Exploring a minibinder's interface with ribonuclease VapC

The starting design is a 70-residue minibinder that lays two helices against a mostly helical patch of its target, ribonuclease VapC from Actinomycetota. Every structure here is computed, and every outcome is inferred from those structures rather than measured.

The target sequence is: MTSRPVVYVDTSALGALLIDRPESEALLAWLDLDAATLVSSDLLEAELRRLAIREGLDQADVTALLDGVSLAALDRAVFRNAGLLPMPYLRALDALHLEAAIRLDADAVLTYDRRLGEAADAAGLGVIAPGTARHRPA

The starting binder is: SEFDALSDEGLAMFEELLDDAFDEFRRRAAARMARDGSSSYSDEDLADLDRLLDAALRYFFENFWPPARR

Along the binder's first helix, D8 forms salt bridges with target R50 and R54, while L11 rests against target E47, R50 and L93. Binder E15 and D19 pair with target R91 and hydrogen bond to the backbone just beyond it. Binder F14, L18 and F22 cover a nonpolar stretch around target F79 and A92. On the second helix, L46, L49, L53 and L57 lie across target F79, R80 and L84, and the binder's D50 and D54 pair with target R76.

Each mutant is made from and compared with the template, the best design so far, which is initially the starting design.

Does the F3H, L6V, L11N mutant gain or lose affinity for the target? It is predicted to lose a great deal. In the binder's opening loop, H3 reaches target R54, but V6 lets go of target A46. Binder N11 trades leucine's packing for a hydrogen bond to target R50. Lost nonpolar contact is a plausible cause, though no single mutation can be blamed.

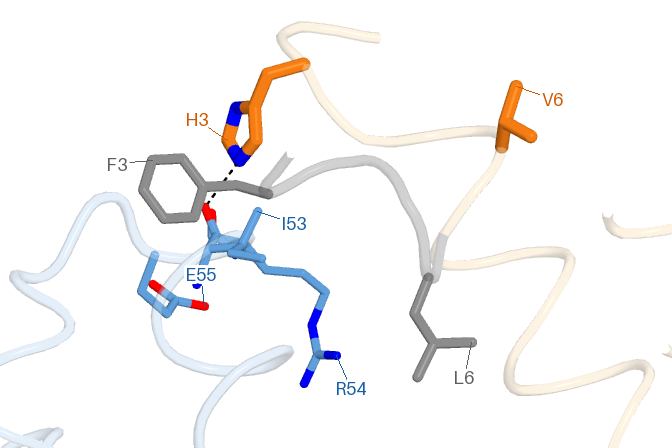
F3H and L6V near target I53, R54 and E55, with the old binder overlaid on the new pose, old side chains gray, new ones orange and target residues blue. Only one of the repeated predictions is pictured each time, with dashes for its possible hydrogen bonds; some don't hold up in repeat predictions, and the text doesn't count them.

Does E15V enhance binding? No, it sharply reduces predicted binding. Valine still touches target L93, but it can make neither glutamate's salt bridge to target R91 nor its hydrogen bond to the L93 backbone. This position seems to need a polar group.

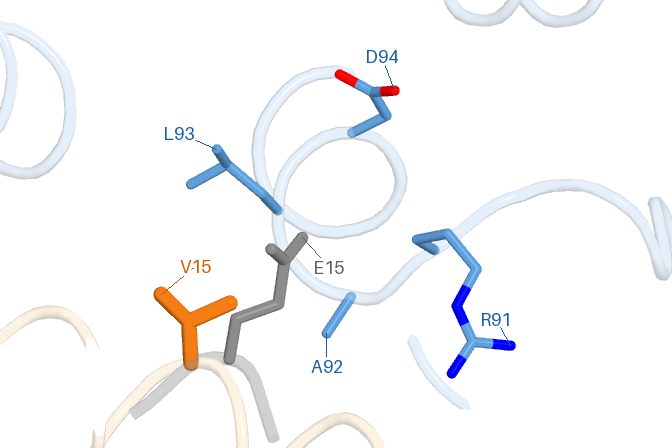
E15V beside target R91, A92, L93 and D94.

Would L49E tighten or loosen the grip on the target? It is expected to loosen it greatly. Glutamate lies against target R80 and L84 just as leucine does, so the contacts explain little. Pressing a charge against nonpolar L84 may cost more than the nearby arginine repays.

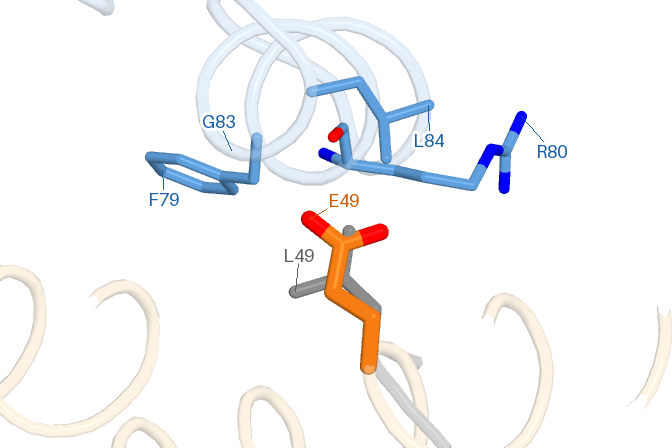
L49E with target F79, R80, G83 and L84.

Do D8E, L46Y and L53D together impair binding? Yes, modelled binding is badly impaired. The mutant cannot be placed reliably, so its contacts are unknown. In the template, both leucines sit on the second helix's contact face, and replacing L53 with a charge beside target F79 is one possible liability.

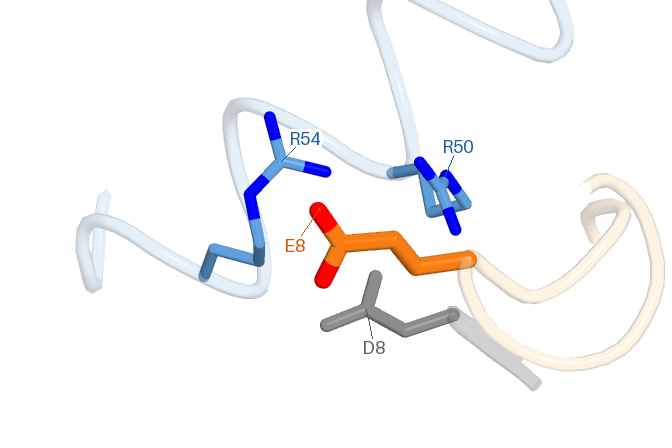
D8E near target R50 and R54, with the mutant overlaid on the template's pose.

Is the L6M, L11Y, L49R mutant a stronger binder? No, it is predicted to be far weaker. It replaces leucines that touch target A46, L93 and L84, respectively, and no dependable arrangement of the complex emerges. Both ends of the interface change at once, leaving the cause open.

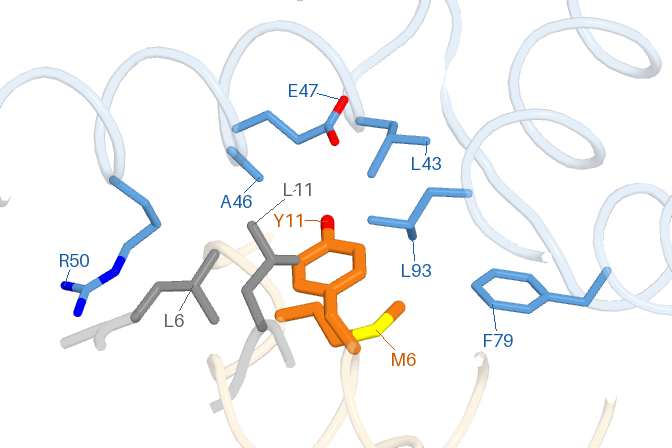
L11Y and L6M near target L43, A46, E47, R50 and L93.

Does F22I enhance binding? No, computed binding falls steeply. The phenylalanine on the first helix spans target A82, G83 and A92, whereas isoleucine reaches only G83. Such small residues probably leave a shallow surface that a flat ring covers well. A new hydrogen bond from binder R26 to the backbone of target L85 does not compensate.

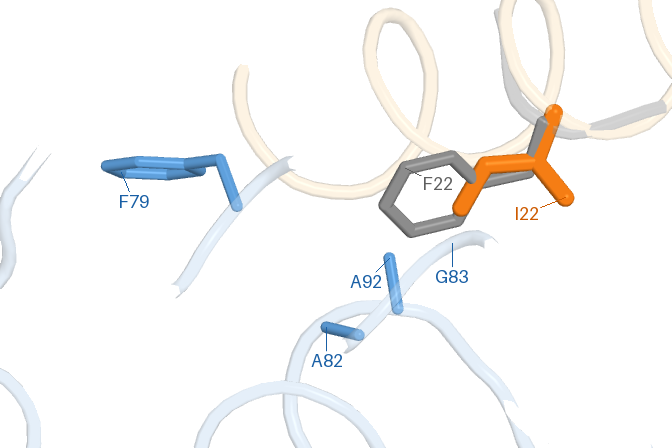
F22I against target F79, A82, G83 and A92.

Would F3Y, S7T and E15N tighten or loosen the grip? Likely neither: the prediction is about the same, so the template stays. Binder N15 gives up the salt bridge to target R91 but hydrogen bonds to the backbone of target A92 and L93. Binder Y3 settles against target D42 and L74, while T7, like serine, only grazes target R50. Gains and losses may be cancelling.

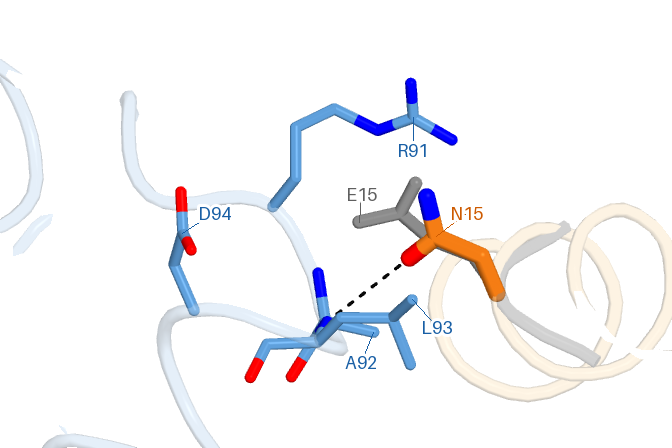
E15N beside target R91, A92, L93 and D94.

Do F22L, D50S and L53F impair binding? Yes, severely, by prediction. The mutations remove the ring over target G83 and the charge that pairs with target R76 and R80, while adding bulk beside target F79. Any of these could matter, and the modelled complex is too uncertain to say more.

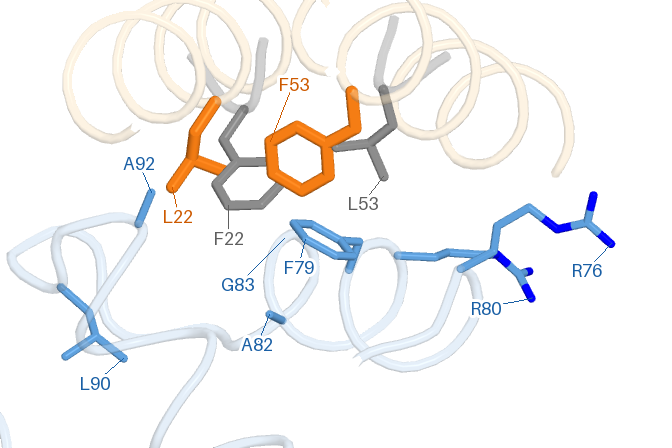
F22L and L53F among target R76, F79, R80, G83 and A92.

Is the L11M, F22I, F25Y mutant a stronger binder? No, it is computed to be much weaker, with no trustworthy placement on the target. F22I is already damaging alone, so this says little about methionine near target L93 or tyrosine near target L84.

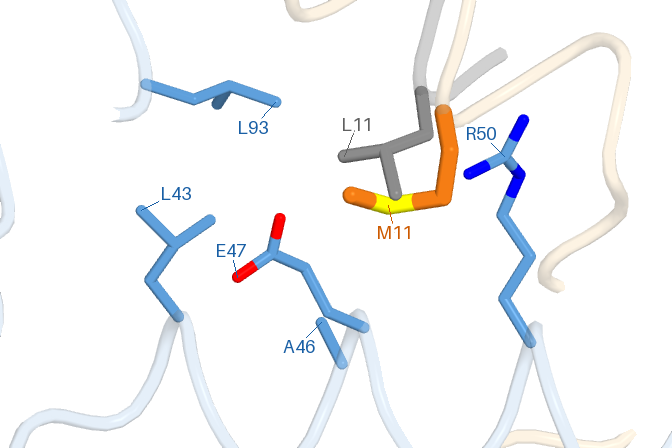
L11M with target L43, A46, E47, R50 and L93.

Does the F3H, L11N, L57K mutant gain or lose affinity? It loses heavily in predicted affinity. Binder N11 only brushes the target residues that leucine rests on, and H3 grazes target D113. Binder K57 still meets target F79, but the binder shifts and its D50 loses hold of target R76. Both mutants carrying L11N fare poorly, which suggests, without isolating it, that a small polar residue fits badly here.

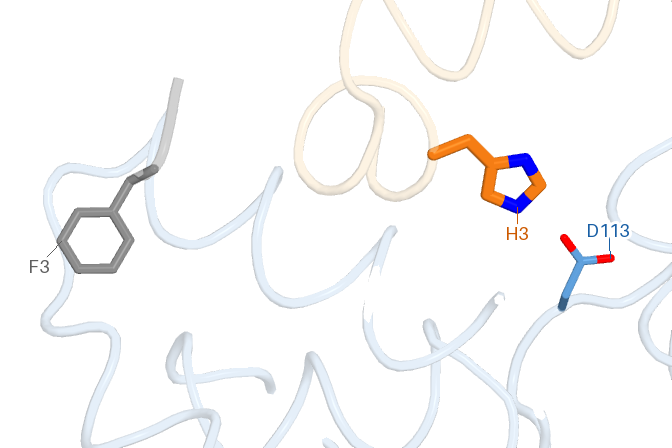
F3H near target D113, with the old binder overlaid on the new pose.

Do L6V, E9F and L53Y enhance binding? No, they are expected to reduce it greatly. Binder F9 finds no lasting partner, the backbone of V6 hydrogen bonds to target R50, and Y53 stays on target F79 and R80. Elsewhere, binder F22 slips off target A82 and A92, and binder D50 loses its salt bridge to target R76. The bulkier tyrosine may be disturbing the fit, though the other mutations could contribute.

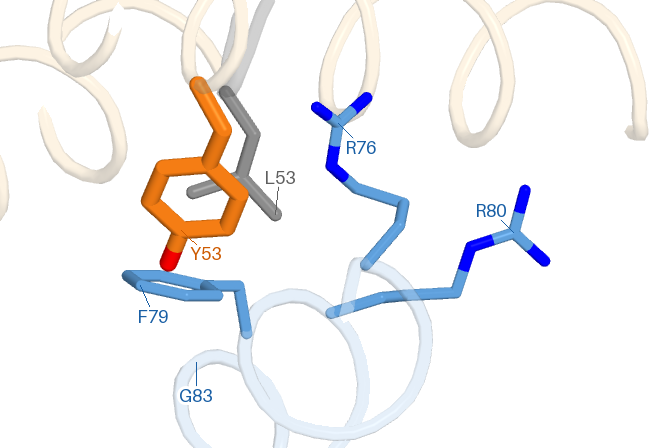
L53Y beside target R76, F79, R80 and G83.

Would D8E, F22L and D54Q tighten or loosen the grip? They loosen the modelled grip considerably, and the binder's position becomes uncertain. D8E lengthens the acid facing target R50 and R54, D54Q neutralizes a partner of target R76, and F22L again removes the ring. Their effects cannot be separated.

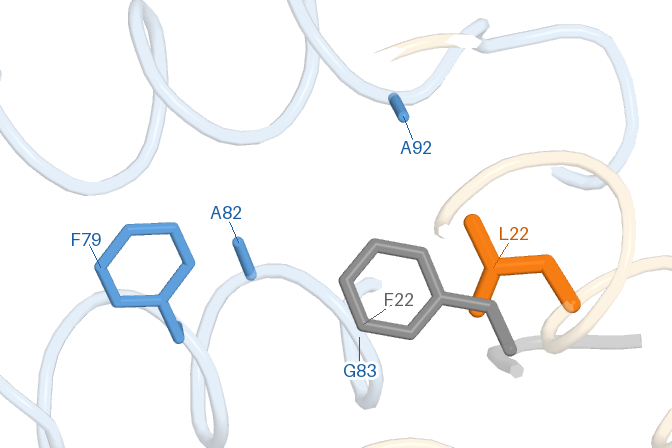
F22L against target F79, A82, G83 and A92.

Do A12E, D19E and R26H impair binding? No, predicted binding is left about intact, and the template is retained. Binder E19 loses the salt bridge to target R91 but keeps its packing and the hydrogen bond to the backbone of target A92. Binder H26 adds a hydrogen bond to the backbone of target G83, while E12 makes no stable contact. The salt bridge appears dispensable in this combination.

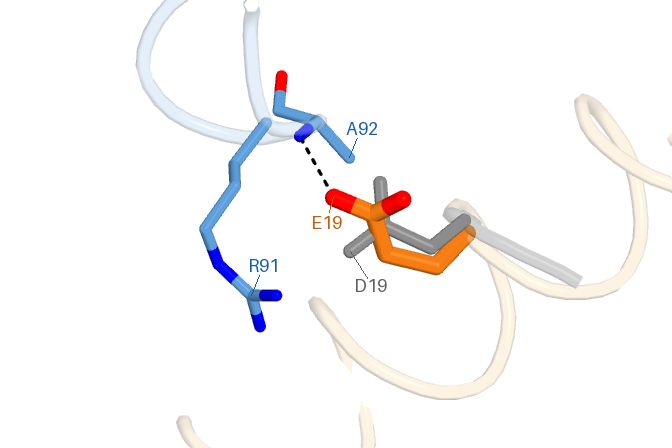
D19E beside target R91 and A92.

Is the D19Y mutant a stronger binder? No, it is predicted to be far weaker, and no reliable complex is found. Aspartate offers a compact acid to target R91 and the backbone of target A92. Since glutamate is tolerated in the previous mutant, tyrosine's problem may be its bulk or its inability to keep that backbone bond.

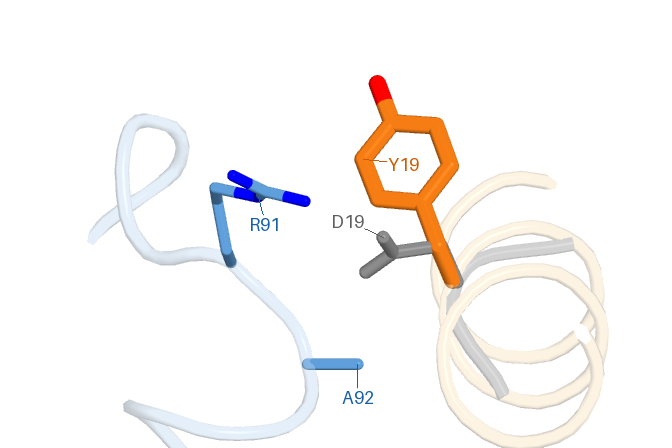
D19Y beside target R91 and A92.

Does the D4L mutant gain or lose affinity? It gains predicted affinity. Aspartate in the opening loop scarcely reaches target I53, whereas leucine rests against target E45. Removing a negative charge near that acid, and offering a nonpolar surface to its carbon chain, probably helps the loop settle. Binder L11 loses contact with target E47, but D4L is carried forward in the new template.

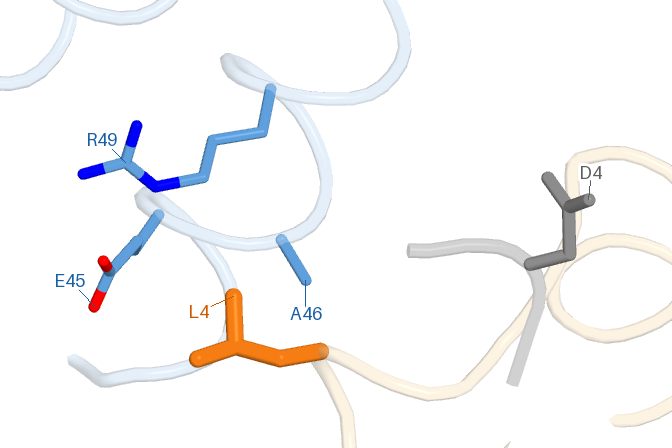
D4L near target E45, A46 and R49, with the old binder overlaid on the new pose.

Do S1N, S7T and L11F enhance binding? Yes, they enhance modelled binding. In this template, L11 only skims target L43, R50 and L93, while phenylalanine packs against these and target A46 and E47. Binder N1 adds a hydrogen bond to the backbone of target D42, and T7 remains at the margin. Better filling by the ring is an attractive explanation, but the credit belongs to the set, and all three mutations join the template.

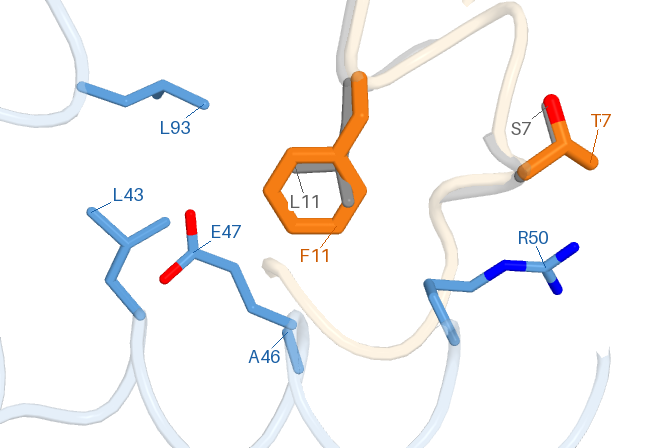
L11F and S7T with target L43, A46, E47, R50 and L93.

Would E15N alone tighten or loosen this template's grip? It is expected to loosen it. Asparagine keeps the packing and backbone hydrogen bond at target L93, but loses the salt bridge to target R91 and the packing on target R91 and A92. Its earlier tolerance may have depended on the accompanying mutations or the older template. Binder E15 stays.

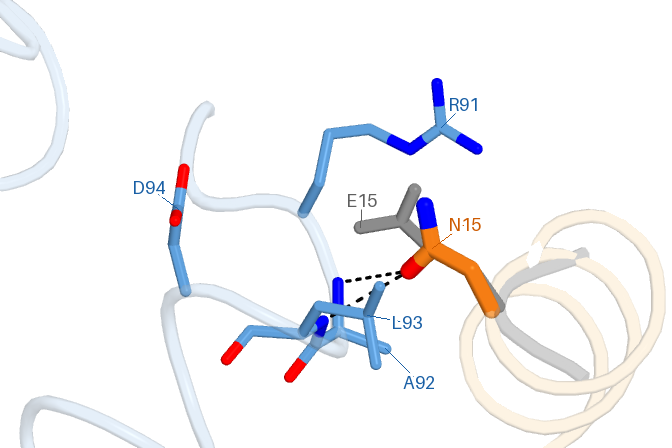
E15N with target R91, A92, L93 and D94.

The best design overall carries S1N, D4L, S7T and L11F. It is predicted to bind far better than the start, and its interface is modelled with confidence.

Its sequence is: NEFLALTDEGFAMFEELLDDAFDEFRRRAAARMARDGSSSYSDEDLADLDRLLDAALRYFFENFWPPARR

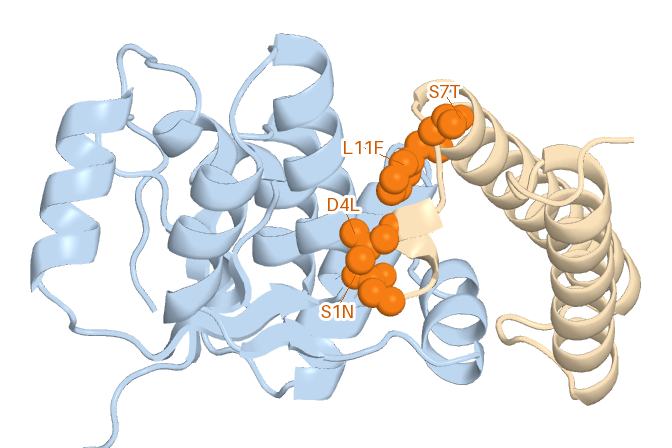
The whole final complex, with the target pale blue, the binder pale orange and the side chains of S1N, D4L, S7T and L11F as orange spheres.

What, then, does this target want from a binder? The predictions favor a nonpolar face edged with acids. On the first helix, they favor a large hydrophobic residue at position 11, phenylalanine in the best design, against target L43, A46 and L93. They also favor phenylalanine at 22, over target A82, G83 and A92. The opening loop benefits from leucine at 4 beside target E45. On the second helix, the best design keeps leucines at 49 and 53 across target F79, R80 and L84.

Around target R91, the predictions favor glutamate at binder position 15 and aspartate, or perhaps glutamate, at 19, each able to hydrogen bond to the target backbone. Binder D8, D50 and D54 pair with target arginines in the best design, although none is tested alone. The changes to avoid are valine at 15, tyrosine at 19, loss of the ring at 22 and a charge at 49. On the weaker evidence of combined mutations, the predictions also discourage a small polar residue at 11 and an acid or aromatic ring at 53.